A phenylalanine in a loop just ahead of a short helix is the landmark of this site on the WSC domain-containing protein from Apiospora. A 74-residue minibinder is modelled against it. Every structure and outcome here is a computational prediction, and none comes from an assay.

Target: MFKSQALIALAAIGSATLAFAAERSIGCFPSPDVQGFVDQGPNVFQSVGLCHSECETAGFPAFALNGTSCGCAQLDNVPGAEHEVDAAHCDTPCPGFASEKCGGKGGFVSVYTI

Starting binder: GKKRVIVDAFREDGKYELFFDIEKDGERRPFLGLPFDSEEEMEEFKRSVRDAEFRAFFAKYVGSDNFEIEIREQ

Predicted structure:
């Protein structure tokens, strides 16, 4: 189930819809294929939602995660699908939201659009 | 519009987690989900979320200092 939010599978909240995940996963990519992202500095509580907020505030429609790192980009910098690798490569739990993945060891980056 | 940070506690299967959502502009989305080793640690953290340091942290991601923090109790 999605938790984006609600998707913590919180039984008591039955959000009427799955719908309010604002960010869309593009996929997992080797870091050399992820160019042109502007580093936002590390965040010890990094999560998809935090990186989303930082990049939205900075005026970017896309973002990428690896561990505590968050980078923001224009849509033109989002890697093409031919560079995508299996999601299993992005297996690093986000330090601020462990059910989310923040890239992977060995140089893999989770990429999203807003 | 009304803006909130909503804090929910999850206590199931020996897991203790706090989930934080931002609600603004008619939309609600998660932004933090923090695990704890014990209920005591989770409750201690939960008591601190209204402290000035945490309000400043949340304001950065809410985009405003004008928001409520709603802690959902079980």
């Amino acid at each position: 189930m999605f938790k984006s939010q609600a998707l913590i599978a919180l039984a008591a909240i039955g959000s009427a819809t799955l719908a309010f995940a604002a960010e869309r996963s593009i996929g997992c990519f080797p870091s050399p294929d992820v160019q042109g992202f502007v580093d936002q500095g590390p965040n010890v509580f990094q999560s998809v939602g935090l990186c989303h907020s930082e990049c939205e505030t900075a005026g970017f429609p896309a973002f990428a995660l690896n561990g505590t790192s968050c980078g923001c980009a224009q849509l033109d910098n989002v890697p093409g699908a031919e560079h995508e690798v299996d999601a299993a490569h992005c297996d690093t739990p986000c330090p601020g939201f462990a059910s989310e993945k923040c890239g992977g060891k060995g140089g893999f980056v989770s990429v999203y659009t807003i | 519009g009304k803006k909130r940070v909503i804090v929910d506690a999850f206590r199931e299967d020996g897991k203790y987690e706090l989930f934080f959502d931002i609600e603004k502009d008619g939309e609600r989305r998660p932004f933090l989900g923090l695990p704890f080793d014990s209920e005591e640690e989770m409750e201690e953290f939960k008591r601190s979320v209204r402290d000035a340091e945490f309000r400043a942290f949340f304001a950065k991601y809410v985009g405003s200092d004008n928001f409520e923090i709603e802690i959902r109790e079980q």

That landmark is target Phe45, met by binder Leu32, Leu34 and Phe57. The binder's third strand forms backbone hydrogen bonds with target Ser47 and Gly96, while binder Arg29 and Tyr61 reach the target helix spanning Gly49 to Thr57. Each mutant is built on the working design, the best binder so far, and compared with it.

## Phe10Tyr and Leu32Phe

When you put Phe10Tyr and Leu32Phe into the binder, predicted affinity falls. Binder Phe10, in the first strand, has no stable target contact, whereas Leu32, in the third, lies against target Phe45, Leu50 and Gly96. The mutant cannot be placed reliably. A ring at 32 may crowd the interface, but either substitution could be responsible.

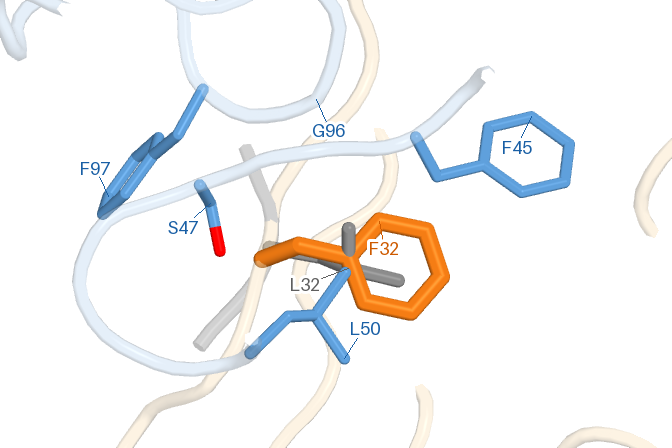
Leu32Phe near target Phe45, Leu50 and Gly96, with the old side chain gray, the new one orange and target residues blue. Each close-up shows one of several predicted models, with close polar atoms joined by dashes; the text follows the consensus of the predictions, so the two can differ.

## Gly33Ser

Judged against the working design, Gly33Ser weakens predicted binding. Binder Gly33 makes a backbone-to-backbone hydrogen bond with target Gly96. Serine could in principle keep it, yet the complex becomes uncertain, leaving no contacts to explain the loss.

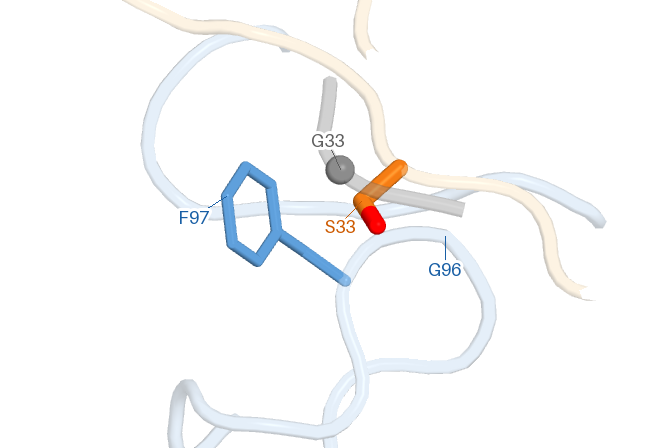
Gly33Ser near target Gly96 and Phe97.

## Leu32Asn

Predicted affinity drops after Leu32Asn, and no dependable binding arrangement emerges. Asparagine is about leucine's size but polar, so its amide is probably a poor partner for target Phe45 and Leu50.

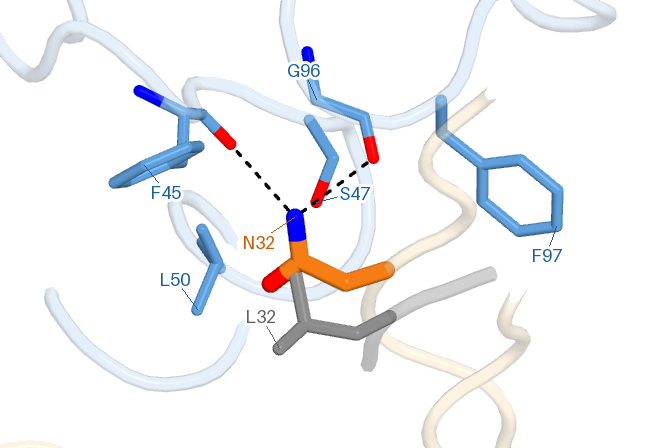
Leu32Asn near target Phe45, Leu50 and Gly96.

## Arg28Pro

With Arg28Pro in place, the binder roughly matches the working design in predicted binding. Binder Arg28, in the third strand, only grazes target Phe20, and proline makes no lasting contact. The binder shifts, and its Arg29 trades a hydrogen bond to the backbone of target Gly49 for one to His52. The starting binder stays the working design.

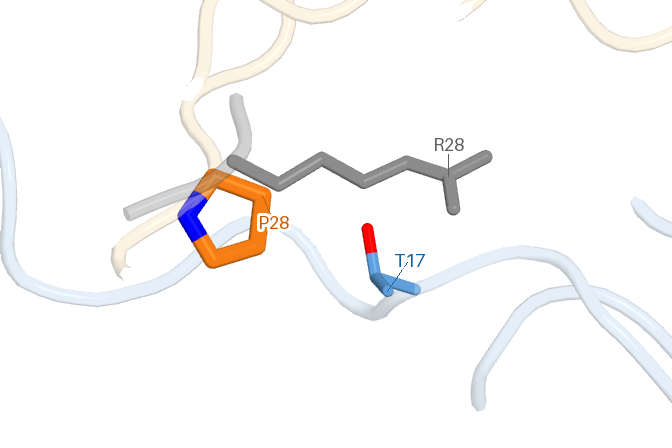
Arg28Pro near target Thr17.

## Tyr61Ala

Tyr61Ala appears strongly beneficial to predicted binding. Tyr61, in the binder's second helix, hydrogen-bonds to target Asn43 and leans on Leu50, Ser53 and Glu54. Alanine instead hydrogen-bonds through its backbone to target Ser53, and the binder moves, taking its Phe31 and Leu32 off target Leu50.

A well-connected residue can still be costly: the ring may have kept the helices from settling together. Tyr61Ala enters the working design.

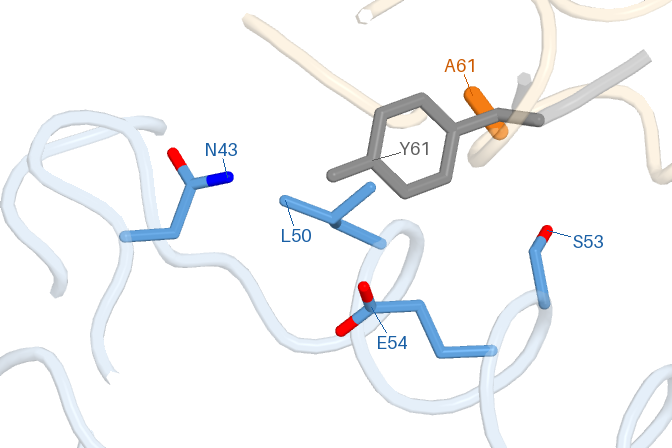
Tyr61Ala near target Asn43, Leu50, Ser53 and Glu54.

## Leu32Ile

When you put Leu32Ile into the binder, expected affinity declines. Isoleucine keeps target Phe45 but loses Gly96, even as binder Phe31 regains target Leu50 and binder Arg29 forms a salt bridge with target Glu56. These side chains are isomers, so shape seems to matter here as well as hydrophobicity.

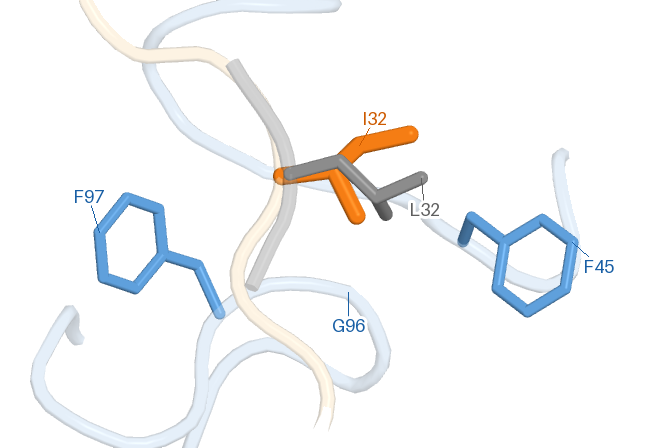
Leu32Ile near target Phe45, Gly96 and Phe97.

## Phe31Leu

Judged against the working design, Phe31Leu improves predicted binding. Both residues hydrogen-bond through the backbone to target Ser47 and cover Gly49, but leucine also reaches Leu50. The binder shifts, and its Arg29 gains contact with target Ala22 and a salt bridge to Glu23. The smaller, flexible side chain probably fits the start of the target helix better. Phe31Leu is carried forward.

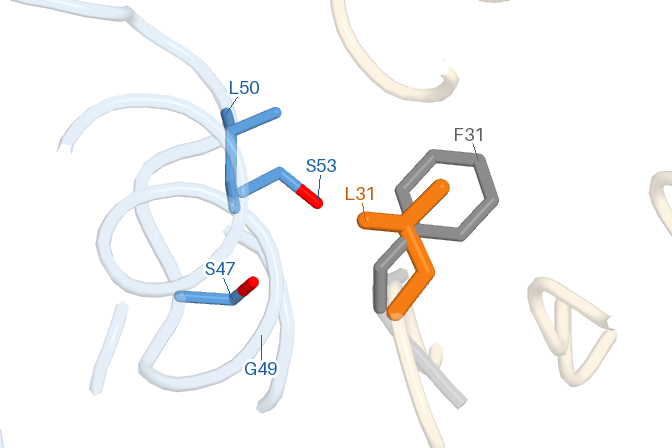
Phe31Leu near target Ser47, Gly49 and Leu50.

## Lys24Pro

Predicted affinity is essentially unchanged after Lys24Pro. The second strand loses its salt bridge from Lys24 to target Glu56, and binder Arg29 leaves target Ala22. Exposed charge pairs compete with water, which may be why this one is dispensable. The substitution is not kept.

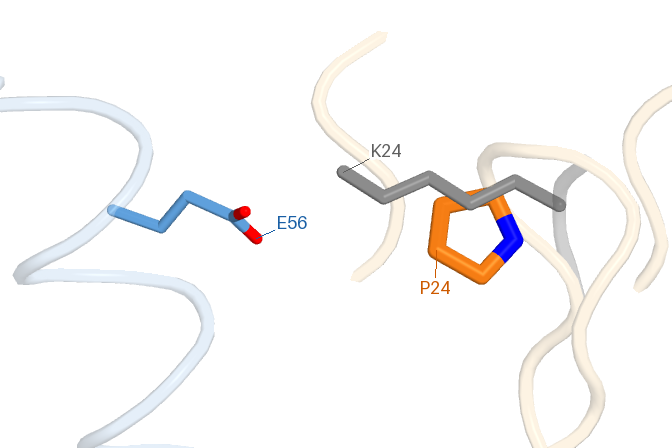
Lys24Pro near target Glu56.

## Gly33Asn and Leu34Met

With Gly33Asn and Leu34Met in place, the binder is predicted to underperform the working design badly. Asn33 keeps the backbone bond to target Gly96 and adds contact with Phe97. Met34 holds target Phe45 but loses leucine's contact with Gly96, and binder Arg29 loses target Glu23. These modest changes do not readily explain so large a drop, and neither substitution is isolated.

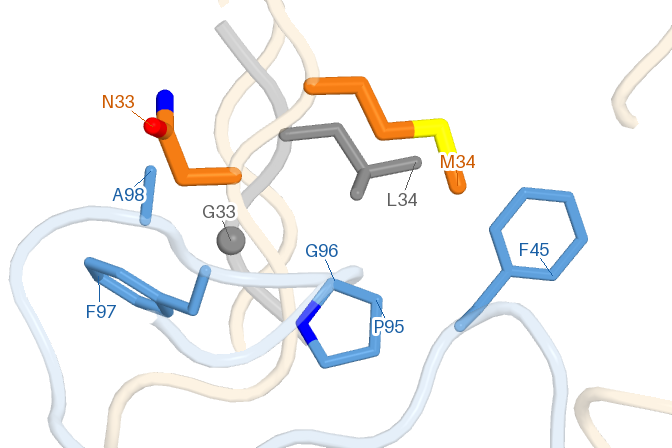
Gly33Asn and Leu34Met near target Phe45, Gly96 and Phe97.

## Pro30Trp and Lys60Asn

Pro30Trp with Lys60Asn appears severely detrimental to predicted binding. Binder Pro30, in the third strand, rests on target Phe97, while Lys60, in the second helix, brushes target Glu54. The mutant has no trustworthy placement. Replacing a compact, rigid proline with tryptophan is the more drastic change, although the lysine's share is unknown.

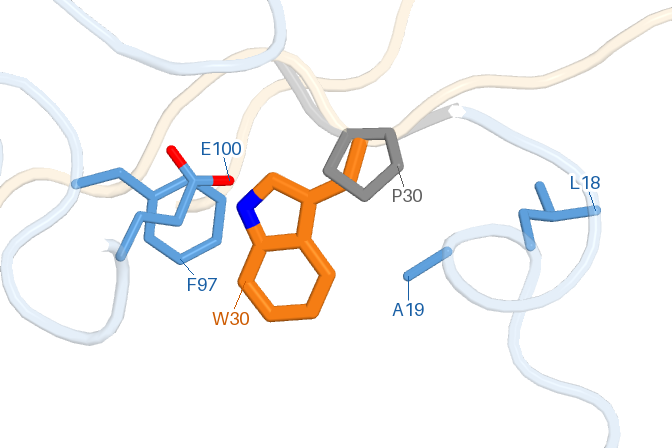
Pro30Trp laid onto the earlier design's pose, near target Leu18, Ala19, Phe97 and Glu100.

## Gly33Ile

When you put Gly33Ile into the binder, computed affinity falls. Isoleucine keeps the backbone bond to target Gly96 and touches Phe97, but binder Phe19 loses that ring. Binder Arg29 exchanges target Glu23 and Gly49 for Glu56, while binder Phe45 and Phe57 gain target Phe45 and Asn43, respectively. Branching close to the backbone may be awkward here, though the mixed contacts do not settle it.

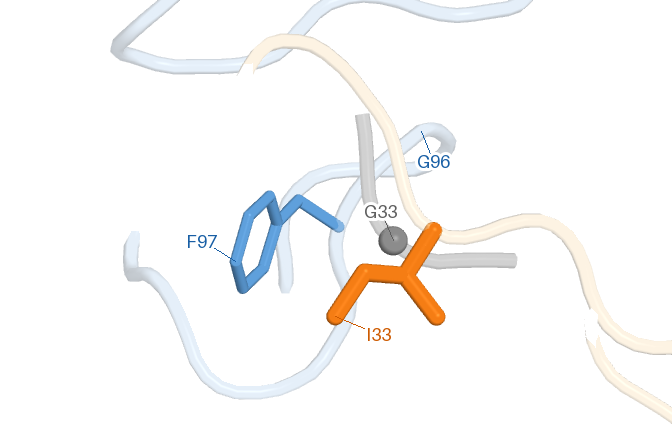
Gly33Ile near target Gly96 and Phe97.

## Leu32Tyr

Judged against the working design, Leu32Tyr diminishes predicted binding. Tyrosine keeps target Phe45 and Gly96 and adds Leu50, but the binder shifts. Its Lys60 gains target Glu54, while its Lys24 loses Glu56 and its Arg29 loses Ala22 and Glu23. The ring seems to fit only by displacing the binder.

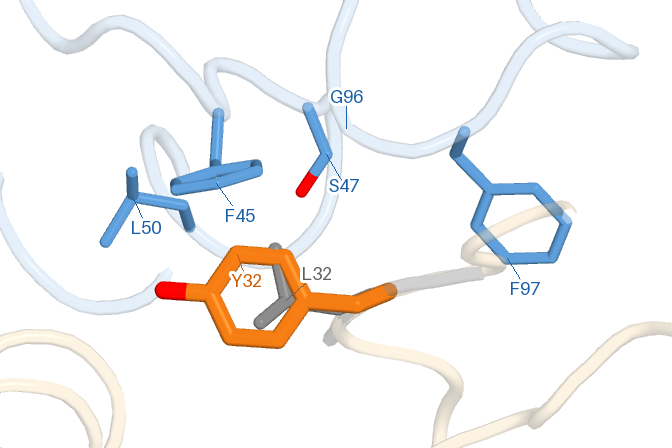
Leu32Tyr near target Phe45, Leu50 and Gly96.

## Arg29Asn and Lys60Met

Predicted affinity is sharply reduced after Arg29Asn and Lys60Met. Binder Arg29 lies against target Ala22 and His52, pairs with Glu23, and hydrogen-bonds to Ser53 and the Gly49 backbone. Asparagine merely skims Ala22. Met60, like the lysine, makes only glancing contact, and binder Lys24 loses target Glu56. Losing arginine's network is the likelier cause, though the pair cannot prove it.

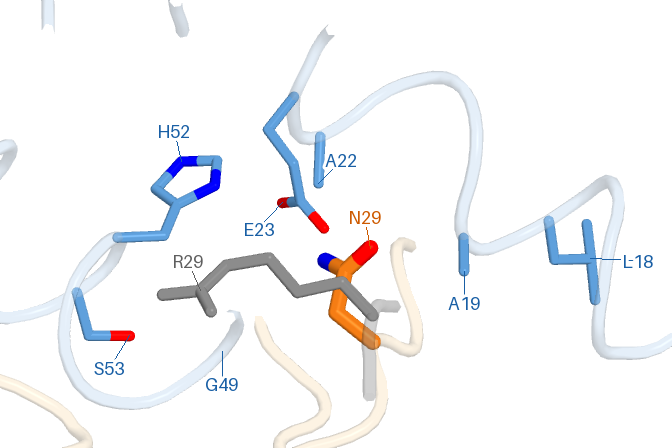
Arg29Asn near target Ala22, Glu23, Gly49, His52 and Ser53.

## Leu31Asn

With Leu31Asn in place, the binder falls far short of the working design in predicted binding. Asparagine keeps target Ser47 and Leu50 and adds a hydrogen bond to the Gly49 backbone. The binder moves, however, and its Arg29 loses its own bond to Gly49 and swaps target Glu23 for Glu56. The new bond probably cannot repay burying an amide where leucine gave nonpolar cover.

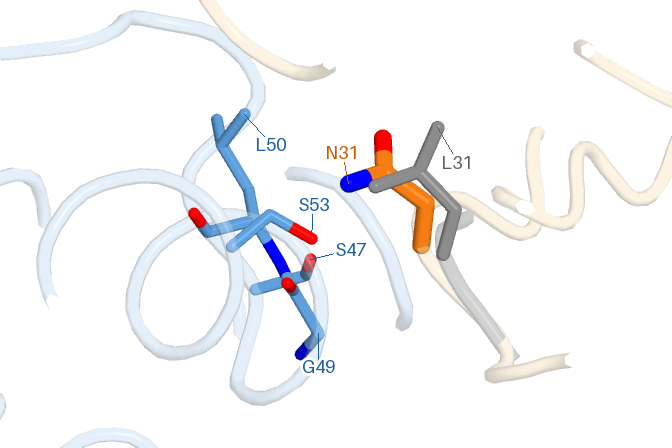
Leu31Asn near target Ser47, Gly49 and Leu50.

## Arg29His

Arg29His appears detrimental to predicted binding. Histidine touches target Ala21 and His52 but reproduces neither the salt bridge nor the hydrogen bonds. This substitution isolates position 29 and suggests that arginine's reach and charged tip matter.

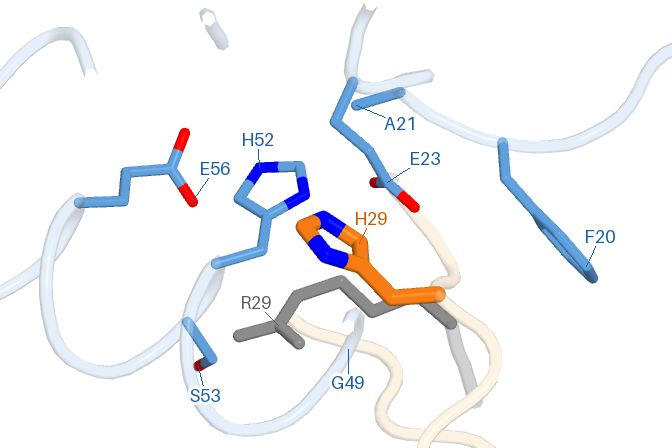
Arg29His near target Ala21, Glu23, His52 and Ser53.

## Ala61Thr

When you put Ala61Thr into the binder, predicted affinity holds. Threonine touches target Leu50, and the backbone hydrogen bond moves from target Ser53 to Thr57. Binder Leu32 and Phe57 gain contacts, Lys24 loses its salt bridge, and Arg29 turns from target Ala22 and Glu23 to Glu56. A small side chain seems sufficient, and alanine stays.

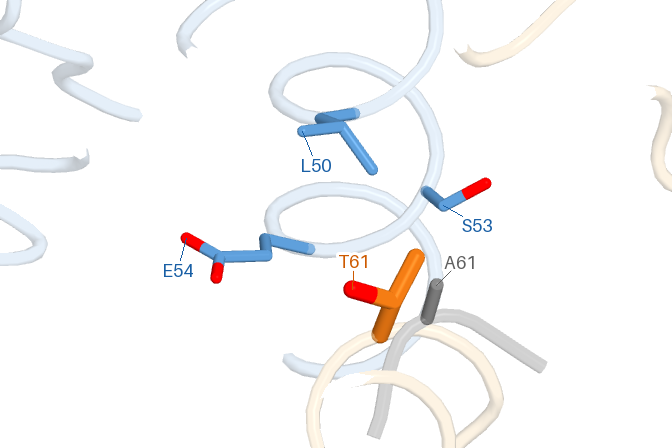
Ala61Thr near target Leu50, Ser53 and Glu54.

## Gly33Pro

Judged against the working design, Gly33Pro greatly weakens predicted binding, and the binder's position becomes uncertain. Proline lacks a backbone NH and restricts the chain's angles, either of which could disrupt pairing with target Gly96.

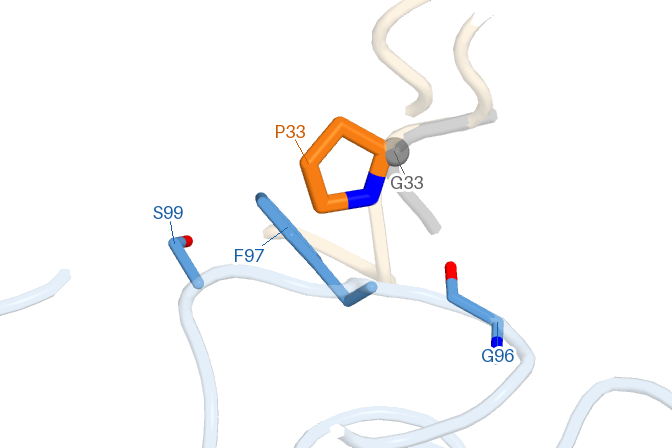
Gly33Pro laid onto the earlier design's pose, near target Gly96, Phe97 and Ser99.

## Leu34Lys

Expected affinity is lower after Leu34Lys. Leucine lies against target Phe45 and Gly96, whereas lysine makes no persistent contact. Binder Lys24 and Arg29 also lose their salt bridges. The charged side chain probably prefers water to this nonpolar patch.

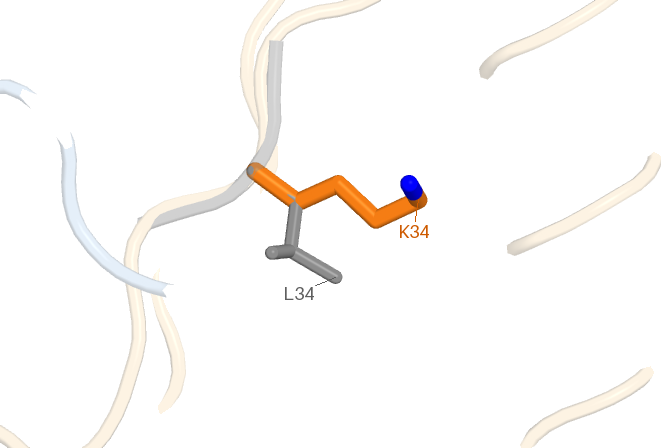
Leu34Lys, with the old binder laid onto the new pose and no target residue close enough to draw.

## Leu32Val and Gly33Arg

With Leu32Val and Gly33Arg in place, the binder far outperforms the working design in predicted binding. Valine keeps target Phe45 and Gly96. Arginine keeps the backbone bond to Gly96 and lies against target Phe97, which binder Phe19 leaves. Binder Ile22 and Lys24 gain target Phe20, and binder Lys3 hydrogen-bonds to target Thr57, while the Lys24 salt bridge and Arg29's contact with target Ala22 disappear.

Arginine's long, flat-tipped side chain can suit an aromatic ring, and valine may make room for it. Asparagine and isoleucine also reached Phe97, so that contact alone is no explanation. Credit belongs to the pair, and both are kept.

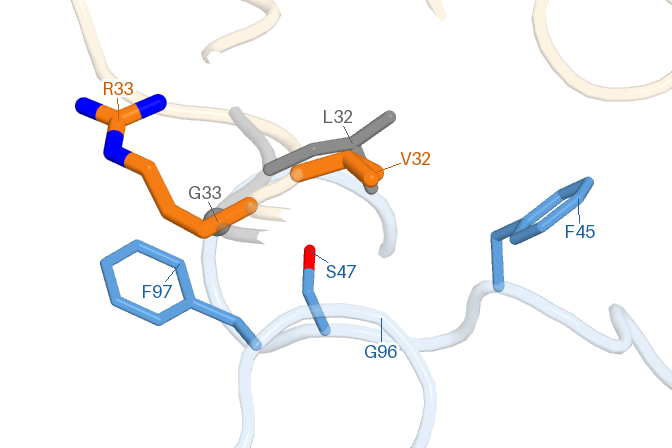
Leu32Val and Gly33Arg near target Phe45, Gly96 and Phe97.

## What this target wants

The best design carries Phe31Leu, Leu32Val, Gly33Arg and Tyr61Ala. It is predicted to bind far better than the start, with a confidently modelled interface.

Final binder: GKKRVIVDAFREDGKYELFFDIEKDGERRPLVRLPFDSEEEMEEFKRSVRDAEFRAFFAKAVGSDNFEIEIREQ

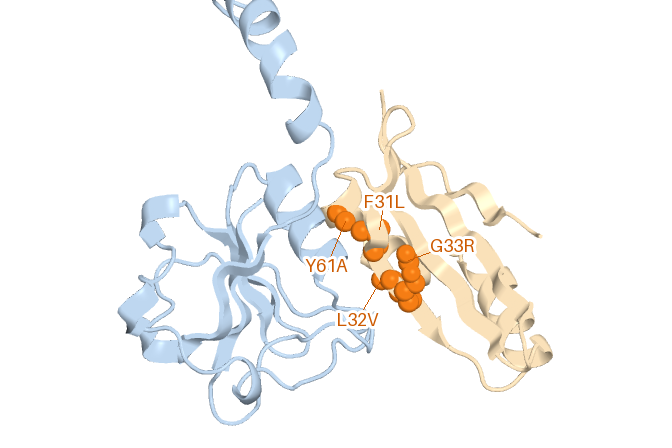
The final complex, with the target pale blue, the binder pale orange and side chains that differ from the start as orange spheres.

The predictions favor a third strand anchored by backbone hydrogen bonds from binder positions 31 and 33 to target Ser47 and Gly96. They favor leucine at 31 over target Gly49 and Leu50, and aliphatic side chains at 32 and 34 against target Phe45, which binder Phe45, Phe54 and Phe57 also surround. Valine at 32 and arginine at 33 are supported only together.

Along the target helix, they favor arginine at 29, finally engaging target His52, Ser53 and Glu56 as well as the loop residue Phe20, and a small residue such as alanine or threonine at 61. The original side chains at 24 and 28 seem dispensable.

The predictions argue against asparagine at 31 or 32, lysine at 34, rings or isoleucine at 32, tyrosine at 61 and shorter replacements for Arg29. At 33 they disfavor serine, isoleucine and especially proline.